# Designing a minibinder for a TerB family protein

How does a small helical protein grip a surface that is both oily and charged? This site on a TerB family tellurite resistance protein from Reichenbachiella mixes hydrophobic side chains with acids and bases. A binder has to cover the former without leaving the latter cut off from water or a suitable partner.

Target sequence: MTTKPDEITLNVFGKILYALAMADGEVQQEELDELERIVQEDEWAKEIKLSFDSAMELDMDPQIVFFKNVRIFQTLSRDEHMPFFLDLMRRVAEAYDGIVPEEHDLILKFSGKVPGEYLVEMD

Starting binder, 71 residues: MEKEEQLIVIDILLKILDELAKVSDDKEKIFKVKVVLEVLKEDVEEYGDEYQEDRTFDIKEAMKNIKELMQ

The binder meets the target mainly through its second and third helices. Each trial is compared with the parent sequence, meaning the best design so far. All structures, and all verdicts on whether a mutation helps, harms or leaves binding alone, are computed rather than measured.

## N65Y

What happens when N65, in the binder's third helix, becomes tyrosine? The predicted effect is positive. Asparagine rests against target I8 alone, whereas tyrosine also lies against E7 and hydrogen-bonds to N11. A broad ring with a polar tip plausibly suits this mixed patch. Binder K29 and K64 gain salt bridges to target E7, although binder K32 leaves target I8. N65Y enters the parent sequence.

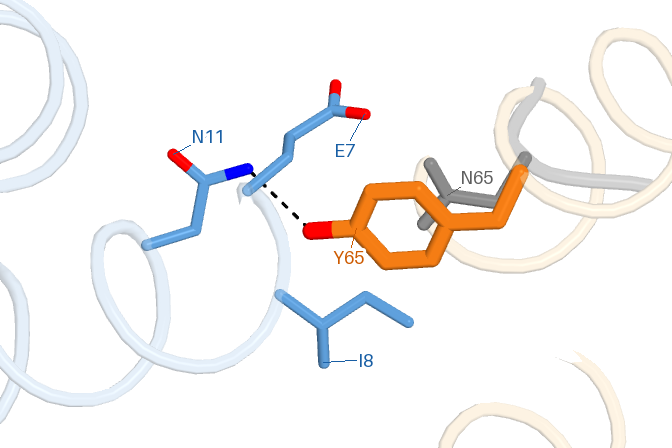
N65Y beside target E7, I8 and N11, with the old side chain gray, the new one orange and target residues blue. Throughout, dashed lines are the polar contacts of just the one model drawn; the discussion ignores those that don't recur across predictions.

## V36P

How does proline fare in place of V36, in the second helix? It is expected to reduce affinity. Both residues touch target I72, but the salt bridges from binder K29 to target E7 and from binder D43 to target K68 disappear. Proline lacks the backbone hydrogen a helix needs, so it may distort this segment. Valine stays.

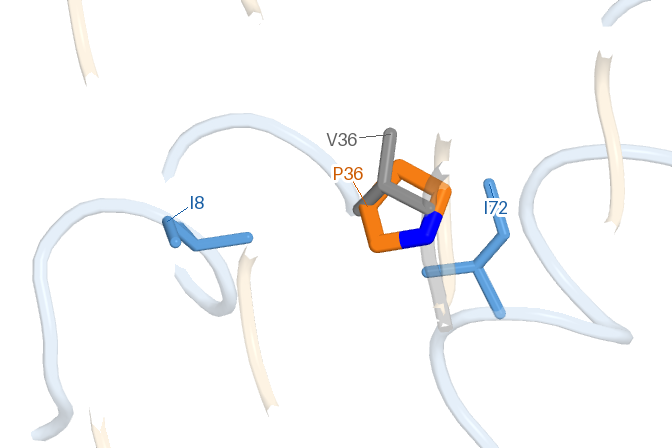
V36P with target I8 and I72.

## D54E/D58E

What if these third-helix aspartates each grow by one carbon? The pair brings a predicted gain. E54 still lies against target M60 and hydrogen-bonds to the D61 backbone, while E58 keeps the salt bridge to target K68. Binder E61 gains a hydrogen bond to target N11, and binder L40 and F57 lose touch with target K68 and K15, respectively. Glutamate's longer reach and greater helical preference may help, but neither mutation can be credited alone. Both are carried forward.

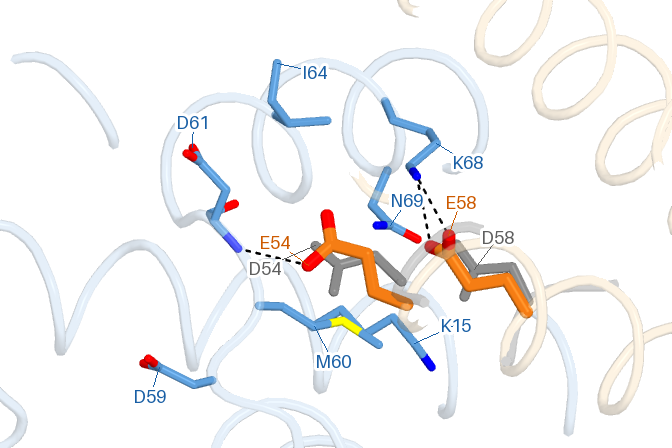
D54E/D58E with target K15, D59, M60, D61, I64, K68 and N69.

## Y65W

How does tryptophan compare with tyrosine at binder position 65? Predicted binding is about the same. Tryptophan covers target E7 and I8 and rests against N11 without hydrogen-bonding to it. Either the extra surface compensates, or ring packing matters more than that bond. Y65 remains.

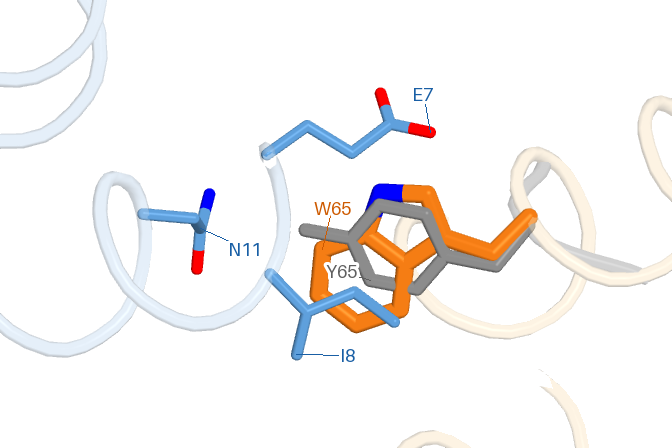
Y65W with target E7, I8 and N11.

## E42D

What comes of shortening E42 in the second helix? The model sees essentially no difference. Aspartate preserves the salt bridge to target R71, which binder V39 now touches too. Either acid apparently reaches the arginine, and the parent sequence keeps E42.

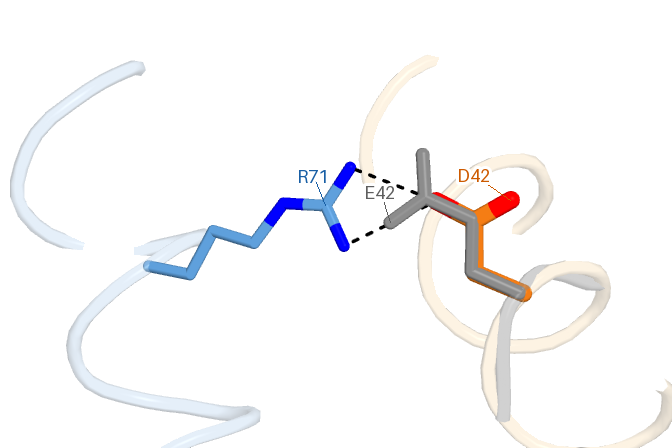
E42D with target R71.

## E58L

What does leucine do at binder position 58? The design is far less likely to bind, by the model. Glutamate pairs with target K68, and leucine cannot supply that opposite charge. Losing the pairing is a plausible cause, but the variant has no reliable predicted placement, so its contacts cannot be read. It is dropped.

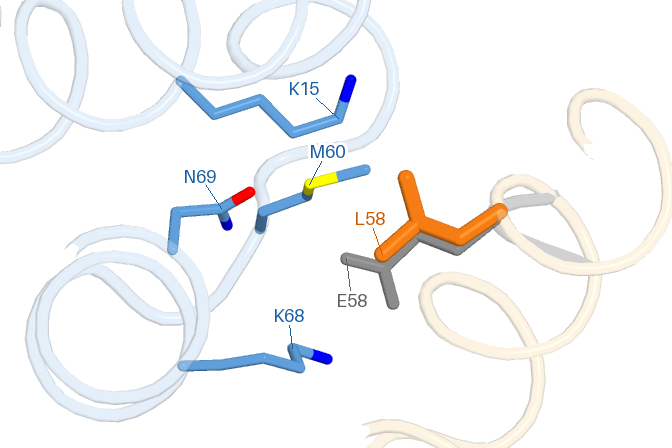
E58L, laid onto the earlier design's pose, with target K15, M60, K68 and N69.

## K29E/K32L

Suppose these second-helix lysines become an acid and a hydrophobe: what follows? The predicted loss is large. E29 gives up the salt bridge to target E7 and only grazes I8. L32 sits against target I8 and L76 but loses the salt bridge to D6. Stripping positive charge from beside the target's acids probably costs more than the oily contact returns, though the mutations' shares are unknown. Both lysines stay.

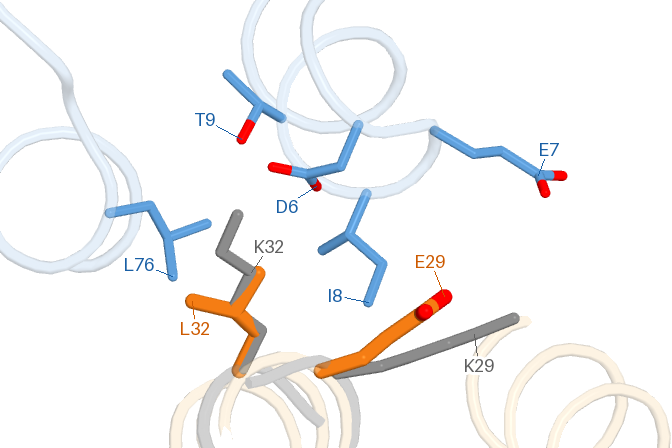
K29E/K32L with target D6, E7, I8, T9 and L76.

## K29P

And if binder K29 alone becomes proline? The predicted effect is neutral. Its salt bridge to target E7 vanishes, as does one from binder E28 to target R78, and proline makes no lasting contact. The K29 bridge thus seems dispensable, which points to K32L or the added negative charge in the previous trial. Position 29 lies early in its helix, where proline is often tolerated. The parent sequence is unchanged.

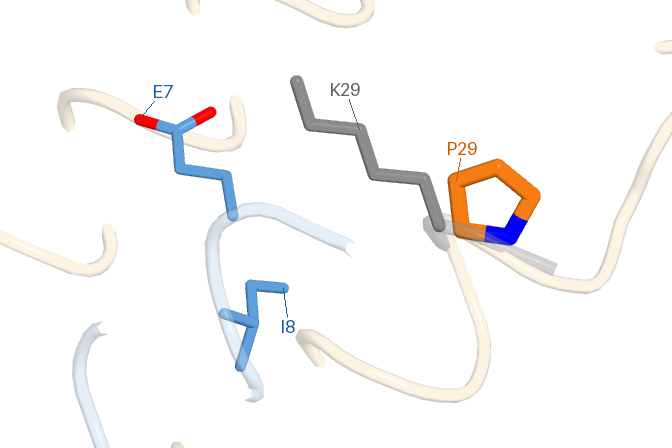
K29P with target E7 and I8.

## E54R/E61R

What is the effect of arginine at both these third-helix positions? It is expected to reduce affinity sharply. R54 stays on target M60 but loses the hydrogen bond to the D61 backbone. Binder E61 hydrogen-bonds to target N11 and pairs with K15, whereas R61 merely touches N11 and sets a positive charge beside K15, despite finding target E47. Binder E58 also switches from target K68 to K15. Repulsion and this rearrangement could explain the result, and neither mutation is kept.

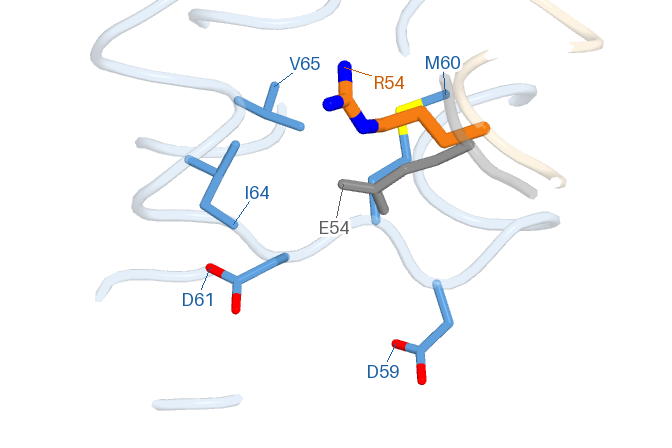
E54R with target D59, M60, D61, I64 and V65.

## K29R/Y47M

How do arginine at 29 and methionine at 47, both in the second helix, work out? The predicted effect is negative. R29 retains the salt bridge to target E7 and adds contact with I8. M47, however, gives up the tyrosine's packing against target I64, and binder E61 loses its hydrogen bond to target N11. The missing ring is the likelier cause, although it is not tested alone. The pair is set aside.

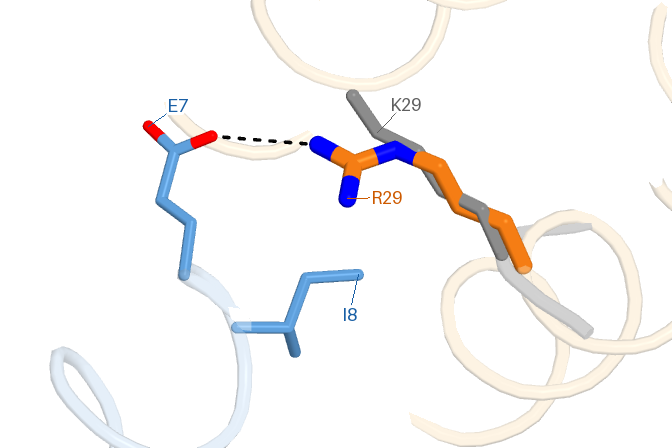
K29R with target E7 and I8.

## E38K

What does reversing the charge at position 38 of the second helix do? The design is more likely to bind, by the model. Glutamate has no stable contact here, while lysine lies against V120 in the target's C-terminal tail. Binder V35 now reaches target V120 and M122, and binder F31 reaches M122. Lysine's long carbon chain can pack on valine, and its charge may suit a tail carrying E121 and D123, though no salt bridge to them appears. E38K joins the parent sequence.

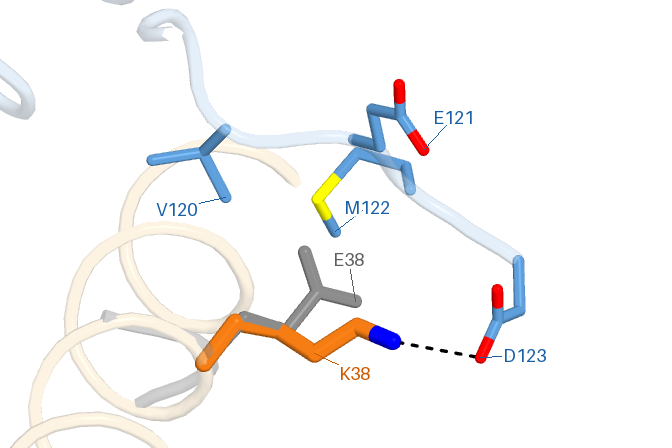
E38K with target V120, E121, M122 and D123.

## E58T

How does threonine perform at binder position 58? It brings a predicted loss. The salt bridge to target K68 disappears, and the short, neutral side chain only brushes target K15. Taken with the leucine result, this suggests that the position needs an acid. E58 stays.

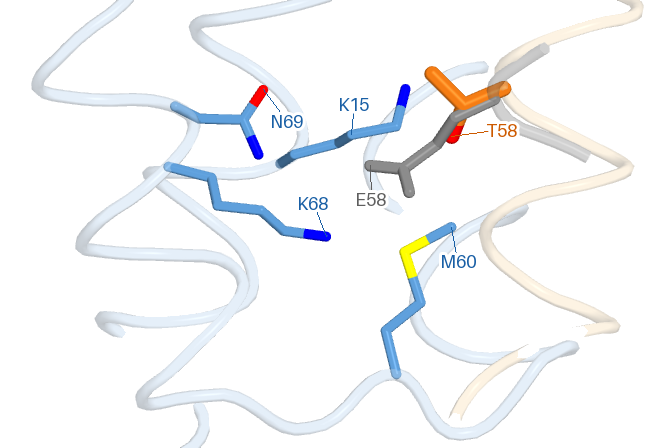
E58T with target K15, M60, K68 and N69.

## E42D with K38 in place

What does E42D do in the updated parent sequence? Expected affinity holds about level. The salt bridge to target R71 survives, binder Y65 hydrogen-bonds to target N11, and binder V39 loses contact with target V120. Charge again seems to matter more than length at 42, and the mutation is not adopted.

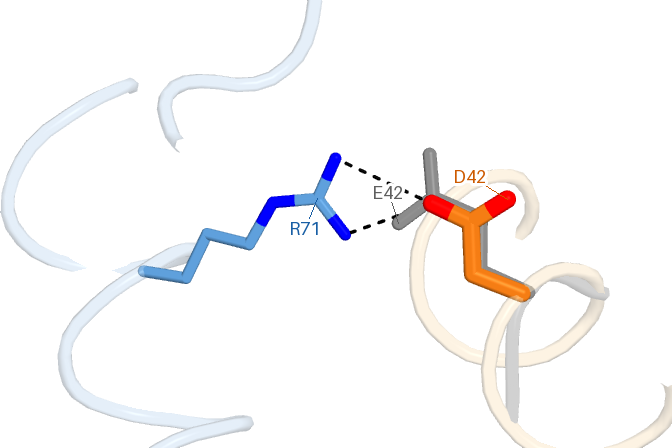
E42D with target R71.

## E53Y

What about tyrosine in place of E53, in the third helix? The model finds little change. Both side chains lie against target L58, so the ring finds no new partner, which may be why it adds nothing. E53 is retained.

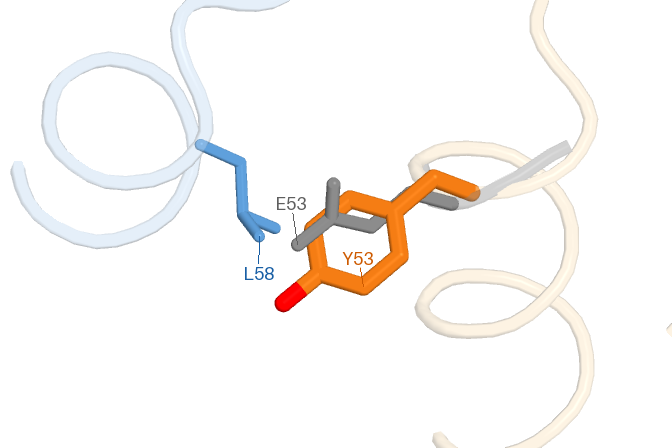
E53Y with target L58.

## E42D/E68D

What if binder E42 and E68, in the third helix, are shortened together? The predicted effect is negligible. D42 still pairs with target R71, and D68 still sits near the like charge of target E7. Binder K64 loses its salt bridge to E7, and binder V39 leaves target V120, at no evident cost. Neither mutation is carried forward.

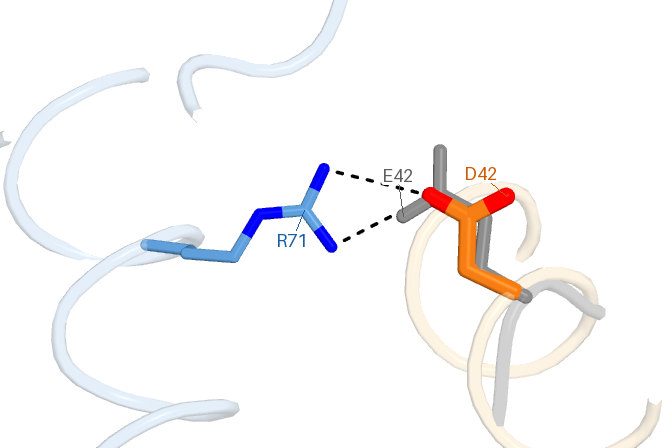
E42D with target R71.

## E68K

How does lysine do at binder position 68? Predicted affinity is roughly unchanged. A like-charge encounter with target E7 becomes a salt bridge, but binder K64 loses its own bridge to E7. One lysine seems simply to replace another, so E68 stays.

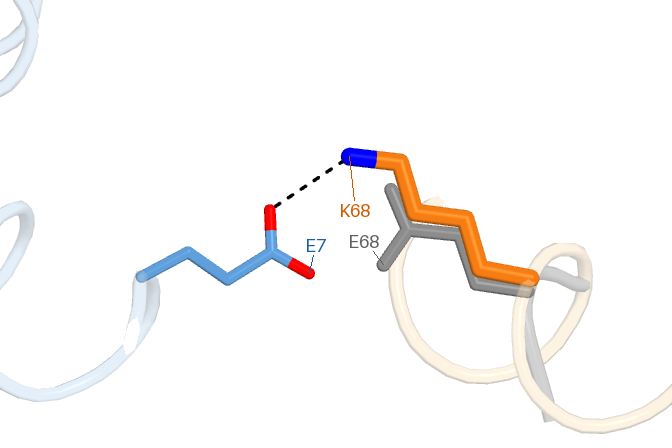
E68K with target E7.

## E54K

What follows from lysine at binder position 54? The design is about as likely to bind, by the model. Lysine keeps contact with target M60, adds L58, and hydrogen-bonds to the L58 backbone instead of that of D61. Binder Y51 loses contact with target D61. Since a positive charge is tolerated here, E61R becomes the stronger suspect in E54R/E61R, although arginine and lysine are not identical. The parent sequence keeps E54.

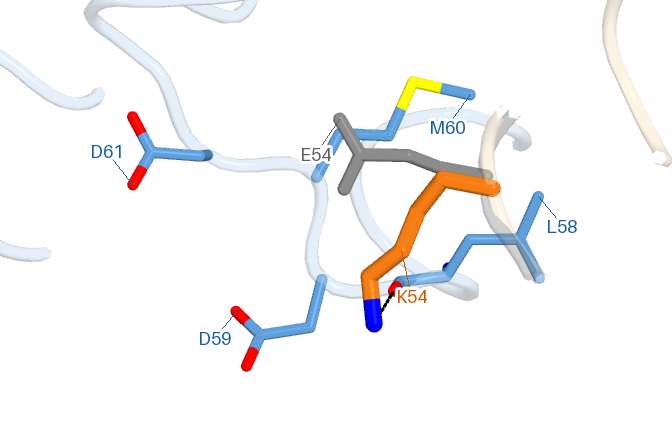
E54K with target L58, D59, M60 and D61.

## V36T/K38N

What happens with neutral polar residues at these second-helix positions? The pair is expected to reduce affinity. Valine packs against target I72, while threonine only skims I72 and I8. N38 loses the lysine's hold on target V120. Binder F31 also leaves target M122, and binder V35 leaves I72 and V120. Weaker hydrophobic packing is a reasonable explanation, but the blame cannot be divided. Both mutations are discarded.

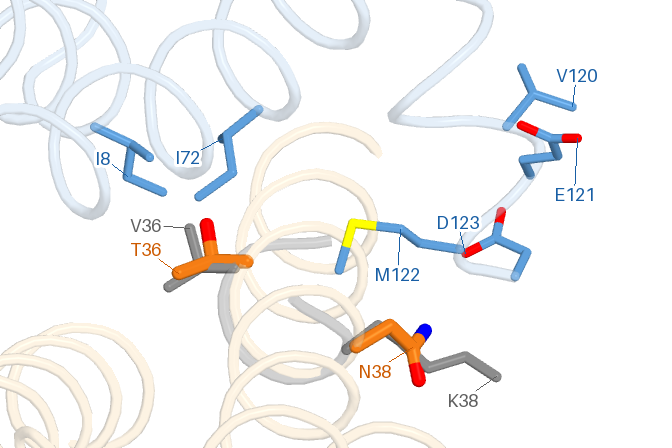
V36T/K38N with target I8, I72, V120, E121, M122 and D123.

## What this target wants

The best design carries E38K/D54E/D58E/N65Y. It is far more likely to bind than the start, by the model, and its interface is predicted with confidence.

Final binder: MEKEEQLIVIDILLKILDELAKVSDDKEKIFKVKVVLKVLKEDVEEYGDEYQEERTFEIKEAMKYIKELMQ

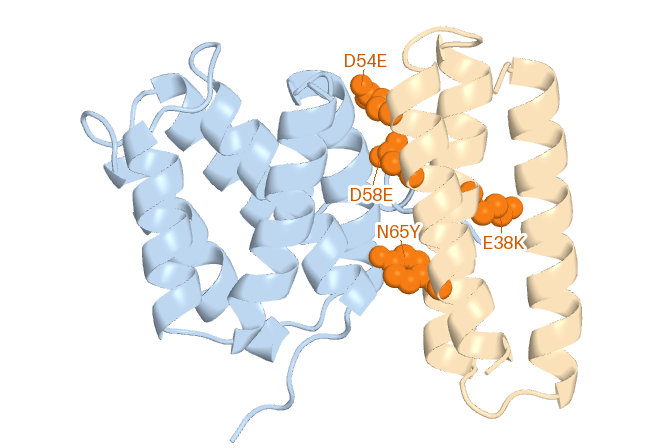
The final complex, with the target pale blue, the binder pale orange and side chains that differ from the start as orange spheres.

The predictions favor a hydrophobic face on the second helix, where binder F31, V35, V36 and V39 together cover target I72, L76, V120 and M122, with K38 extending the contact along the tail. Binder Y47 and Y51 cover target I64, and binder F57 lies on target L58 and M60. Position 65 favors an aromatic ring over target E7 and I8.

Among the charges, the clearest predicted need is an acid at binder 58, facing target K68. Evidence from paired mutations also supports an acid at 61, facing target K15, and a lysine at 32, facing target D6. Either acid serves at 42, while positions 29, 53, 54 and 68 allow some variety.

The predictions argue against proline at 36 and neutral residues at 58. Less directly, they warn against a positive charge at 61, removing the ring at 47, stripping the lysines from both 29 and 32, and putting short polar residues at both 36 and 38.